# Interface mutations in a minibinder against a haloacid dehalogenase-like hydrolase

The target is a haloacid dehalogenase-like hydrolase from Lentilactobacillus.

Target sequence: MIETITVFDLDGTLCDDGPLSVSSETVTAIQTLKKKNILPVIATGRSHYEITTLLDQLDLHTYILANGCYIIYNDRLIQNYHFPIDKIESVIRMANHYHDDVGFFNQQGFAITGMNELTRNHVNKNHLDQVPIYPEFFRHEPVNFLNLYIKDDKEALYQSAFKAS

Starting binder sequence: MITETYHFNGNKLTIEFPESIAEEQIEALKESSPFNFDSFDDEEIEELEELIEQNEEALASAENEEELIAIALLILGAKIKLILKKRKKQ

Computed backbone of the complex, before any changes:
């Protein structure tokens, strides 16, 4: 009987800032927890397609991805939160008005509305190999979360626009 | 390390997670780009708080280990989303 769930953060605790990799010591530590009837759970903002190899290396079958939007227990789906389409449309209208870009993400892939300095930096920092530009992605695919590619000085502008809508 | 404990049928379930998990997620949202839209929706905070309360009540009715852990994971996922939303508003 499992009595403890131990949650691990993926990017800051288990892996370095580079490509996702795990040491043999980390694999051993995870297996030791399992032998003690402790359920190891990875929690991360990353999507499933980014970490498939890591999950295999650690032999992990329970995880919380996309900042809580996607939850798996023993390879069974517990939660797959979809961002409402009407809210997505509201974000796109604001981004078009302010000439900014949006990213749409799910567990199988992602798309962006356009390439600019901020989208390029995000793609490069997270080692994303292909970046489809497909503004209508959300009409054909579920979306777990959105990224709004803006600089910090625009945050207040968007917050005010949302409250007015 | 943050620890939460749930009790059921004379047993307990303990959840341990690092305090920095929310800070790392917030820093990832800030670095080099993207601003997660979730931080703008106050109605979602109330929905997450209700979801957490409902599932904490449901723990008392869990009939087996699989059901108990699934409910605990739902609570944990909602708490992660809630932490990120609240820290972003600070």
């Amino acid at each position: 009987m499992i009595e403890t769930i131990t949650v691990f953060d993926l990017d800051g605790t288990l892996c370095d800032d580079g490509p996702l990799s795990v040491s043999s010591e980390t694999v051993t530590a995870i297996q030791t927890l399992k032998k003690k009837n402790i359920l190891p759970v990875i929690a991360t903002g990353r999507s499933h397609y980014e970490i498939t190899t890591l999950l295999d290396q650690l032999d992990l079958h329970t995880y919380i991805l996309a900042n809580g939007c996607y939850i798996i227990y023993n390879d069974r789906l517990i939660q797959n939160y979809h961002f409402p389409i009407d809210k997505i449309e509201s974000v796109i209208r604001m981004a078009n008005h302010y000439h900014d870009d949006v990213g749409f993400f799910n567990q199988q892939g992602f798309a962006i509305t356009g390439m600019n300095e901020l989208t390029r930096n995000h793609v490069n920092k997270n080692h994303l190999d292909q970046v489809p530009i497909y503004p209508e992605f959300f009409r054909h695919e579920p979306v777990n979360f959105l990224n709004l590619y803006i600089k910090d000085d625009k945050e207040a502008l968007y917050q005010s626009a949302f409250k007015a809508s | 390390m943050i620890t939460e404990t749930y009790h059921f049928n004379g047993n307990k379930l303990t959840i341990e997670f690092p305090e920095s998990i929310a800070e790392e997620q917030i820093e990832a949202l800030k670095e080099s780009s993207p601003f997660n839209f979730d931080s703008f929706d106050d109605e979602e905070i109330e929905e997450l708080e209700e979801l957490i309360e409902q599932n904490e009540e449901a723990l008392a009715s869990a009939e087996n280990e699989e059901e108990l852990i699934a409910i605990a994971l739902l609570i944990l996922g909602a708490k992660i989303k809630l932490i990120l939303k609240k820290r972003k508003k600070q």

All structures and binding outcomes described here come from a model, and none has been measured.

## The central loop and helix 2

The first mutant, E31D/F40Y, alters the binder's central loop, where E31 forms a salt bridge with target K125 and F40 rests on target Q159 and F162. The pair is predicted to be neutral, so the starting design remains the running best. D31 keeps the salt bridge, as its retained charge would suggest, while Y40 moves to target N67. Contacts gained and lost along the loop may offset each other.

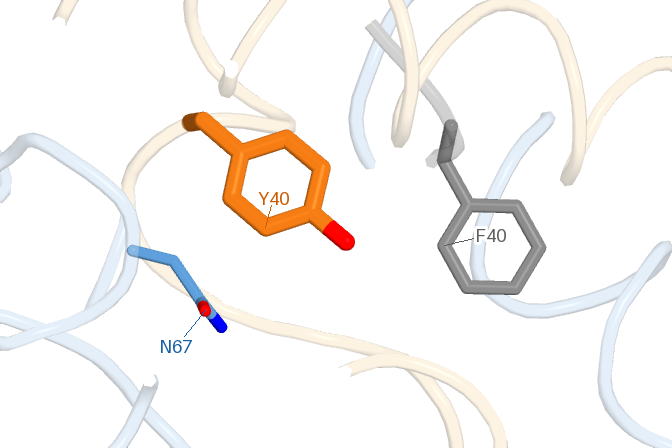
F40Y near target N67, with the old binder laid onto the new pose, the old side chain gray, the new one orange and target residues blue. Each close-up shows one of several predicted models, with close polar atoms joined by dashes; the discussion ignores those that don't recur across predictions.

L74K/K81R changes helix 2, where L74 contacts target I78 and Q79, and K81 contacts target G68. Computed binding holds level, and neither mutation is kept. K74 still reaches I78, and R81 adds target Y81. The long hydrocarbon stem of lysine probably stands in for part of the leucine.

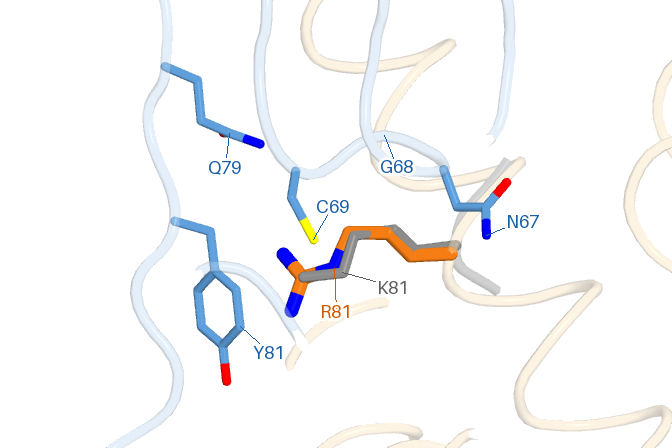
K81R beside target G68, C69 and Y81.

L73M/L74D replaces the same L74 and its neighbor L73, which sits against target V41, T62, I71 and Y73. This mutant is less likely to bind, by the model, and is dropped. M73 gains target I5 and I64 but loses Y73, while D74 only grazes the target. A short, charged side chain probably suits the surface around target I78 poorly, although the methionine may share the cost.

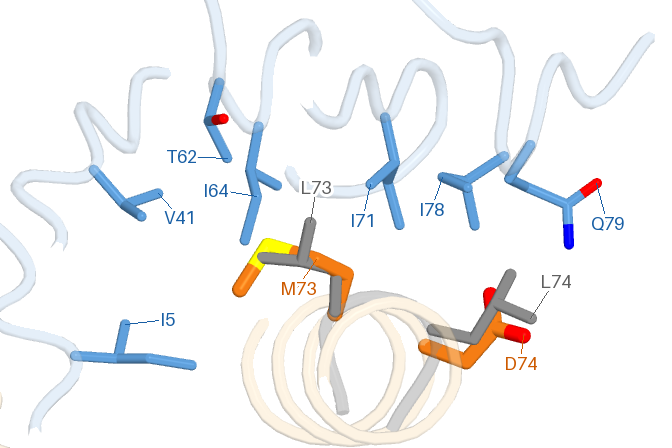
L73M/L74D among target V41, T62, I64, I71 and I78.

In F17Y/F37A, the original F17 of strand 2 touches target V7, and F37 of the loop lies against target F83, V91, L146 and F162. Computed binding goes up, and this mutant becomes the running best. Y17 stays on V7. A37 retains V91 and L146 and gains a backbone hydrogen bond with L146, while binder F35 now also reaches target D152. Closer backbone pairing may explain the gain, but neither mutation is tested alone.

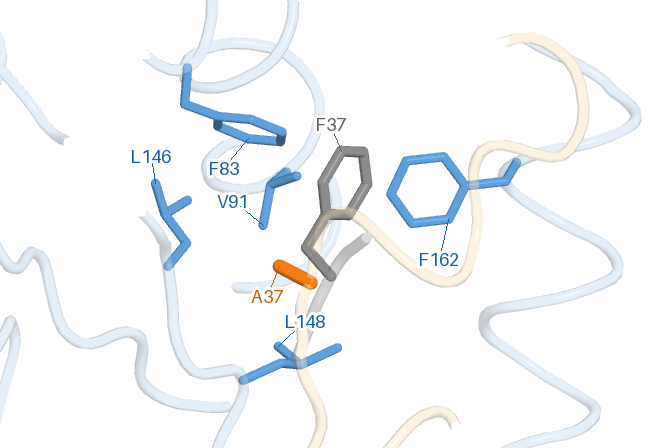
F37A beside target F83, V91, L146 and F162.

A70S/L73K alters A70, which has only marginal contact with target I78, and L73, on the patch around target V41 and I71. The pair is predicted to be strongly deleterious and is discarded. The model cannot place this binder with confidence, so no new contacts can be assigned. Burying a lysine charge in a largely nonpolar patch is a plausible cause, though the serine may contribute.

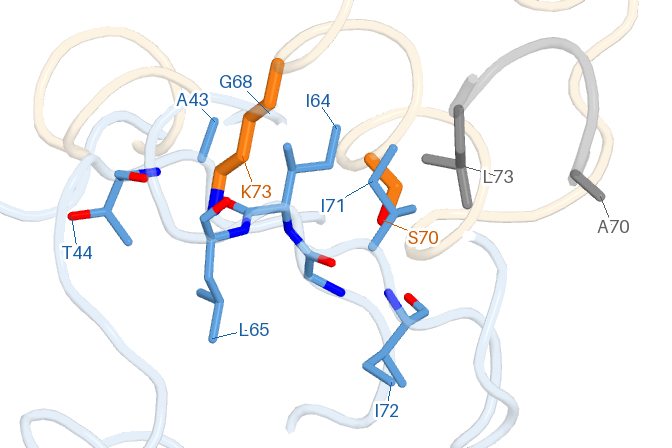
A70S/L73K laid onto the earlier design's pose, near target I64, G68 and I71.

A72D/L84I also lies in helix 2, where A72 brushes target I5 and L84 rests on target N67. By the model, the mutant is about as likely to bind as the running best, which stands. D72 makes no consistent contact, and I84 stays on N67. Position 72 is probably peripheral enough to tolerate a charge.

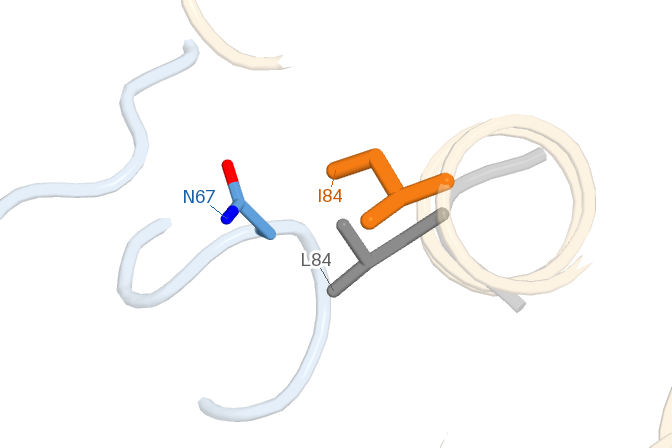
L84I next to target N67.

F35L/L76H spans the loop and the helix. F35 pairs its backbone with target L148 and contacts target I150, D152 and E155, while L76 touches target V7 and I64. Computed binding goes down, and both mutations are left behind. L35 keeps the backbone bond but loses D152, and H76 has the same partners as the leucine. Either reduced coverage at 35 or a polar ring against nonpolar residues at 76 could be responsible.

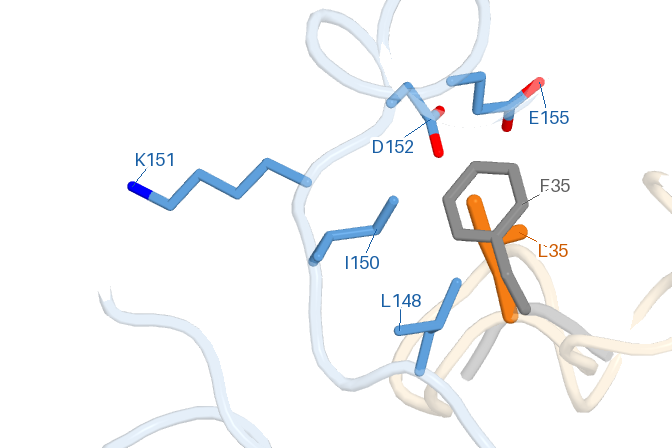
F35L beside target L148, I150, D152 and E155.

E65M/K88P affects opposite ends of helix 2. E65 touches target M1 and hydrogen-bonds to the backbone of target I2, while K88, just past the helix, touches target E155 and hydrogen-bonds to target Q159. The predicted effect is neutral, and the pair is not retained. M65 hardly reaches I2, and P88 has no stable partner, suggesting that these outer polar contacts are dispensable or offset by new contacts elsewhere.

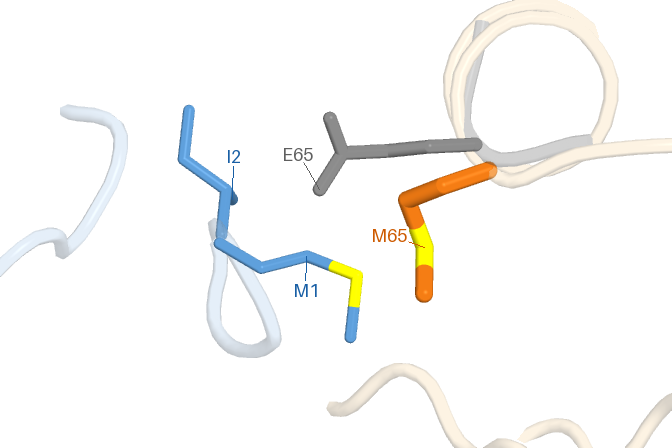
E65M near target M1 and I2.

## Strand 2, the loops and the middle of helix 2

K12R/I21S changes two residues in light contact with the target, K12 with target E3 and I21 with target V7 and A43. The mutations are predicted to be deleterious and are not carried forward. R12 remains marginal, and S21 makes no lasting contact. These small differences do not explain the decline.

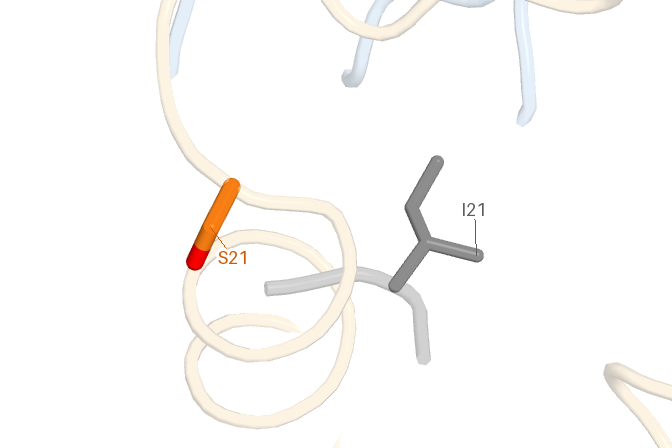
I21S with the old binder laid onto the new pose and no target residue close enough to draw.

In L13F/F40R, the outgoing L13 contacts target E3 and I5, and F40 lies among target L148, E155, Y158, Q159 and F162. Computed binding is essentially unchanged, and the running best stays. The binder shifts: F13 adds target I2, while R40 leaves the phenylalanine's site and approaches the like charge of target K87. Gains along strand 2 and the following loop may balance the losses.

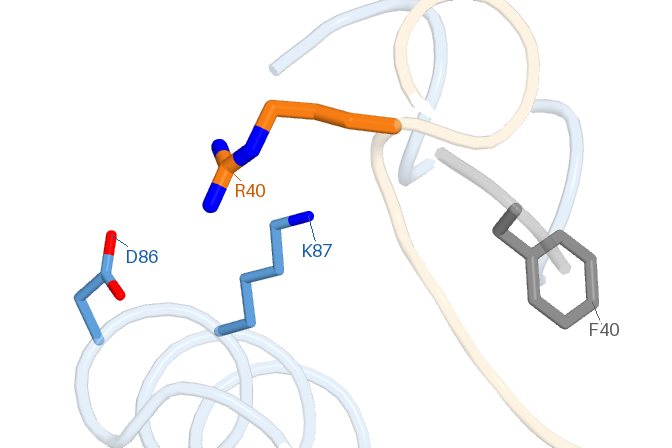
F40R near target D86 and K87, with the old binder laid onto the new pose.

G77A/K81Y acts on helix 2, where G77 lightly touches target I64, N67, G68 and I71, and K81 lies on target G68 and C69. The model makes this mutant far less likely to bind, and it is rejected. A77 contacts I64, Y81 only skims N67, and the binder shifts, losing loop contacts with target V91, H122 and N147. Added bulk at either position may prevent the helix from seating closely.

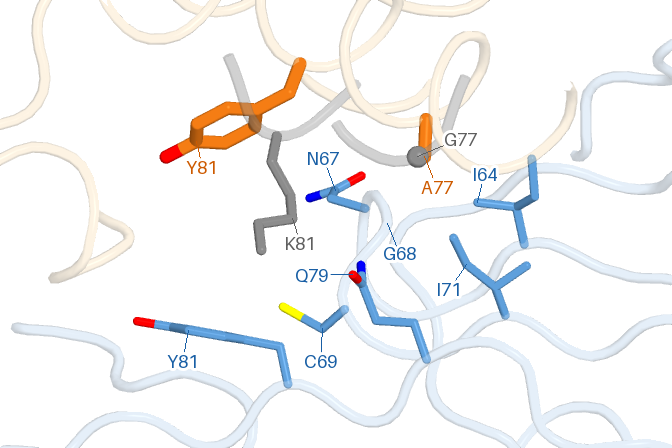
G77A/K81Y facing target I64, N67, G68 and C69.

I15L/P18Y replaces I15, which rests on target I5, and P18, which grazes target V7 and D9. The combination is predicted to be neutral and is set aside. L15 largely withdraws from I5, Y18 reaches target T13, and binder Q90 gains a hydrogen bond to target N67. The new contacts may compensate for looser strand packing.

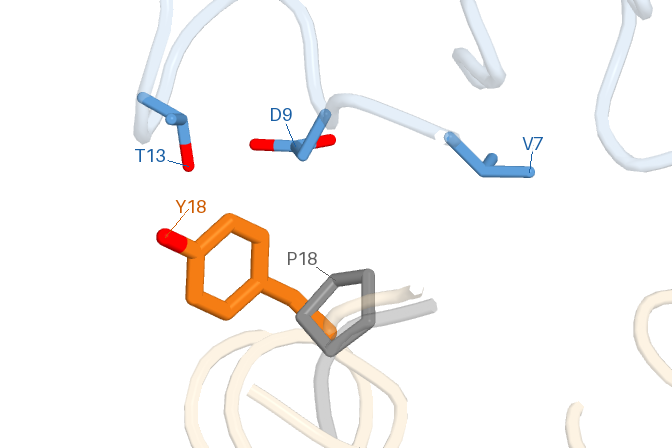
P18Y near target V7, D9 and T13.

P34E/A37F changes P34, which contacts target H122, N147 and Y149, and reverts A37, which sits on target V91 and L146. Computed binding stays about the same, so P34 and A37 remain. E34 hydrogen-bonds to H122 but loses N147. F37 recovers target F83 and F162 while keeping the backbone bond with L146. That bond therefore does not require alanine, and it may matter more than side-chain size.

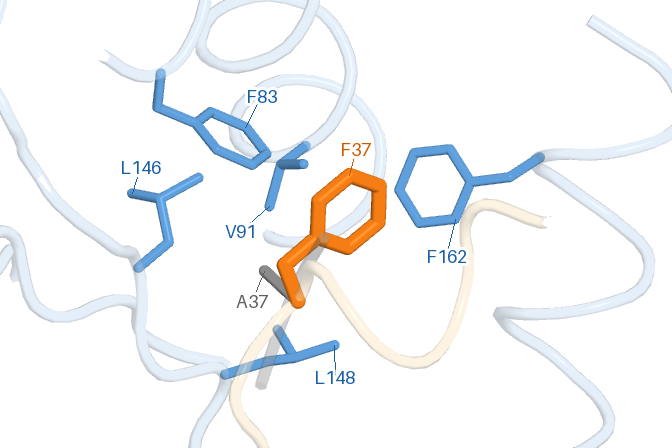
A37F among target F83, V91, L146 and F162.

I15V/L29Q shortens I15, on target I5, and replaces L29, a loop residue without a consistent target partner. The pair is predicted to be beneficial, and both mutations join the running best. V15 keeps I5, Q29 also lacks a partner, and binder Q90 hydrogen-bonds to target N67. That bond also appears in the neutral I15L/P18Y, so the contacts leave the gain unexplained. Valine's preference for strands, or a polar residue at a possibly exposed position, could help.

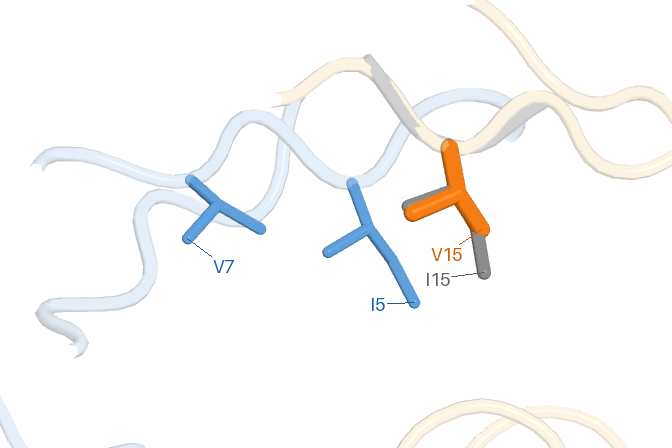
I15V beside target I5 and V7.

## The backbone-paired segments

E16K/K89R alters E16, which pairs with the backbone of target I5 and V7, touches target T4 and hydrogen-bonds to target T6. K89 forms a salt bridge with target D152. The mutant is no more or less likely to bind, by the model, and is not adopted. K16 loses only the T6 bond, and R89 preserves the salt bridge. The charge reversal at 16 is probably tolerated because the main chain provides the pairing.

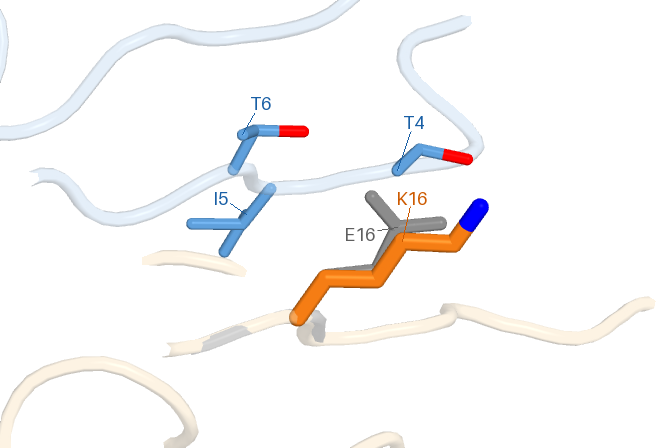
E16K alongside target T4, I5 and T6.

In T14I/F35L, T14 pairs with the backbone of target E3 and I5, while F35 pairs with target L148 and covers target I150, D152 and E155. Computed binding goes down, leaving the running best in place. Both positions keep their backbone bonds and I14 adds target T4, but L35 loses I150 and D152. A second decline with F35L points toward the missing ring, although the mutation again has a partner.

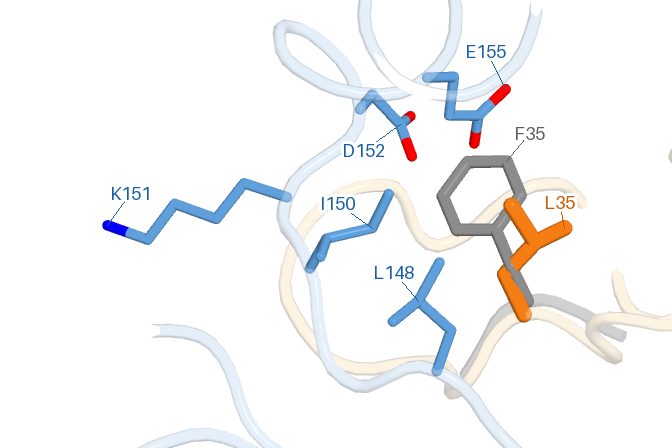
F35L with target L148, I150, D152 and E155.

F35V/L76F replaces the same F35 together with L76, which lies on target V7 and I64. This mutant is predicted to be deleterious and is not kept. V35 retains the backbone bond but loses D152, F76 keeps both partners, and binder K88, K89 and Q90 lose polar contacts. A smaller side chain at 35 is again a likely cause. The lost D152 contact alone is an incomplete explanation, since F35 also loses it in the neutral L13F/F40R.

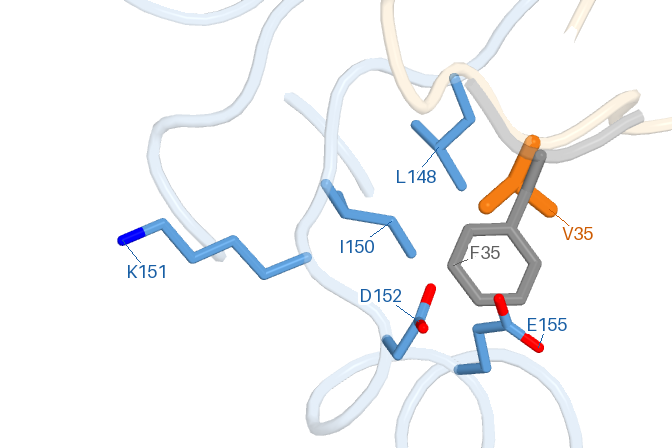
F35V near target L148, I150, D152 and E155.

## The interface as a whole

The best design overall carries F17Y/F37A and I15V/L29Q. By the model, it is far more likely to bind than the starting design, and its interface is predicted with confidence.

Final binder sequence: MITETYHFNGNKLTVEYPESIAEEQIEAQKESSPFNADSFDDEEIEELEELIEQNEEALASAENEEELIAIALLILGAKIKLILKKRKKQ

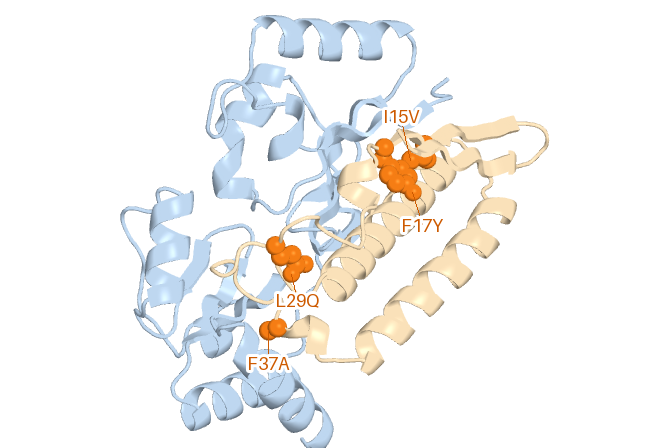
The final complex, with the target pale blue, the binder pale orange and side chains that differ from the start shown as orange spheres.

The predictions favor a binder that pairs its backbone with the target in two places: binder positions 14 and 16 with target E3, I5 and V7, and binder positions 35 and 37 with target L148 and L146. They favor phenylalanine at 35, since every mutant with a smaller aliphatic residue there fares worse. Position 37 appears to accept alanine or phenylalanine. The best design also has valine at 15, tyrosine at 17 and glutamine at 29, though their individual contributions are unresolved.

On helix 2, the predictions favor leucines at 73 and 76 against the surface formed by target V7, V41, I64 and I71. Position 74 appears to want a side chain with a substantial hydrocarbon portion, and glycine at 77 with lysine or arginine at 81 suits the region around target G68. Binder positions 40, 65, 72 and 88 seem more permissive.

The changes to avoid, each inferred from paired mutations, are a charge at 73, aspartate at 74, rings at 76, added bulk at 77 together with an aromatic residue at 81, and loss of the ring at 35. The predictions also disfavor K12R/I21S, a reminder that residues with little target contact are not always free to change.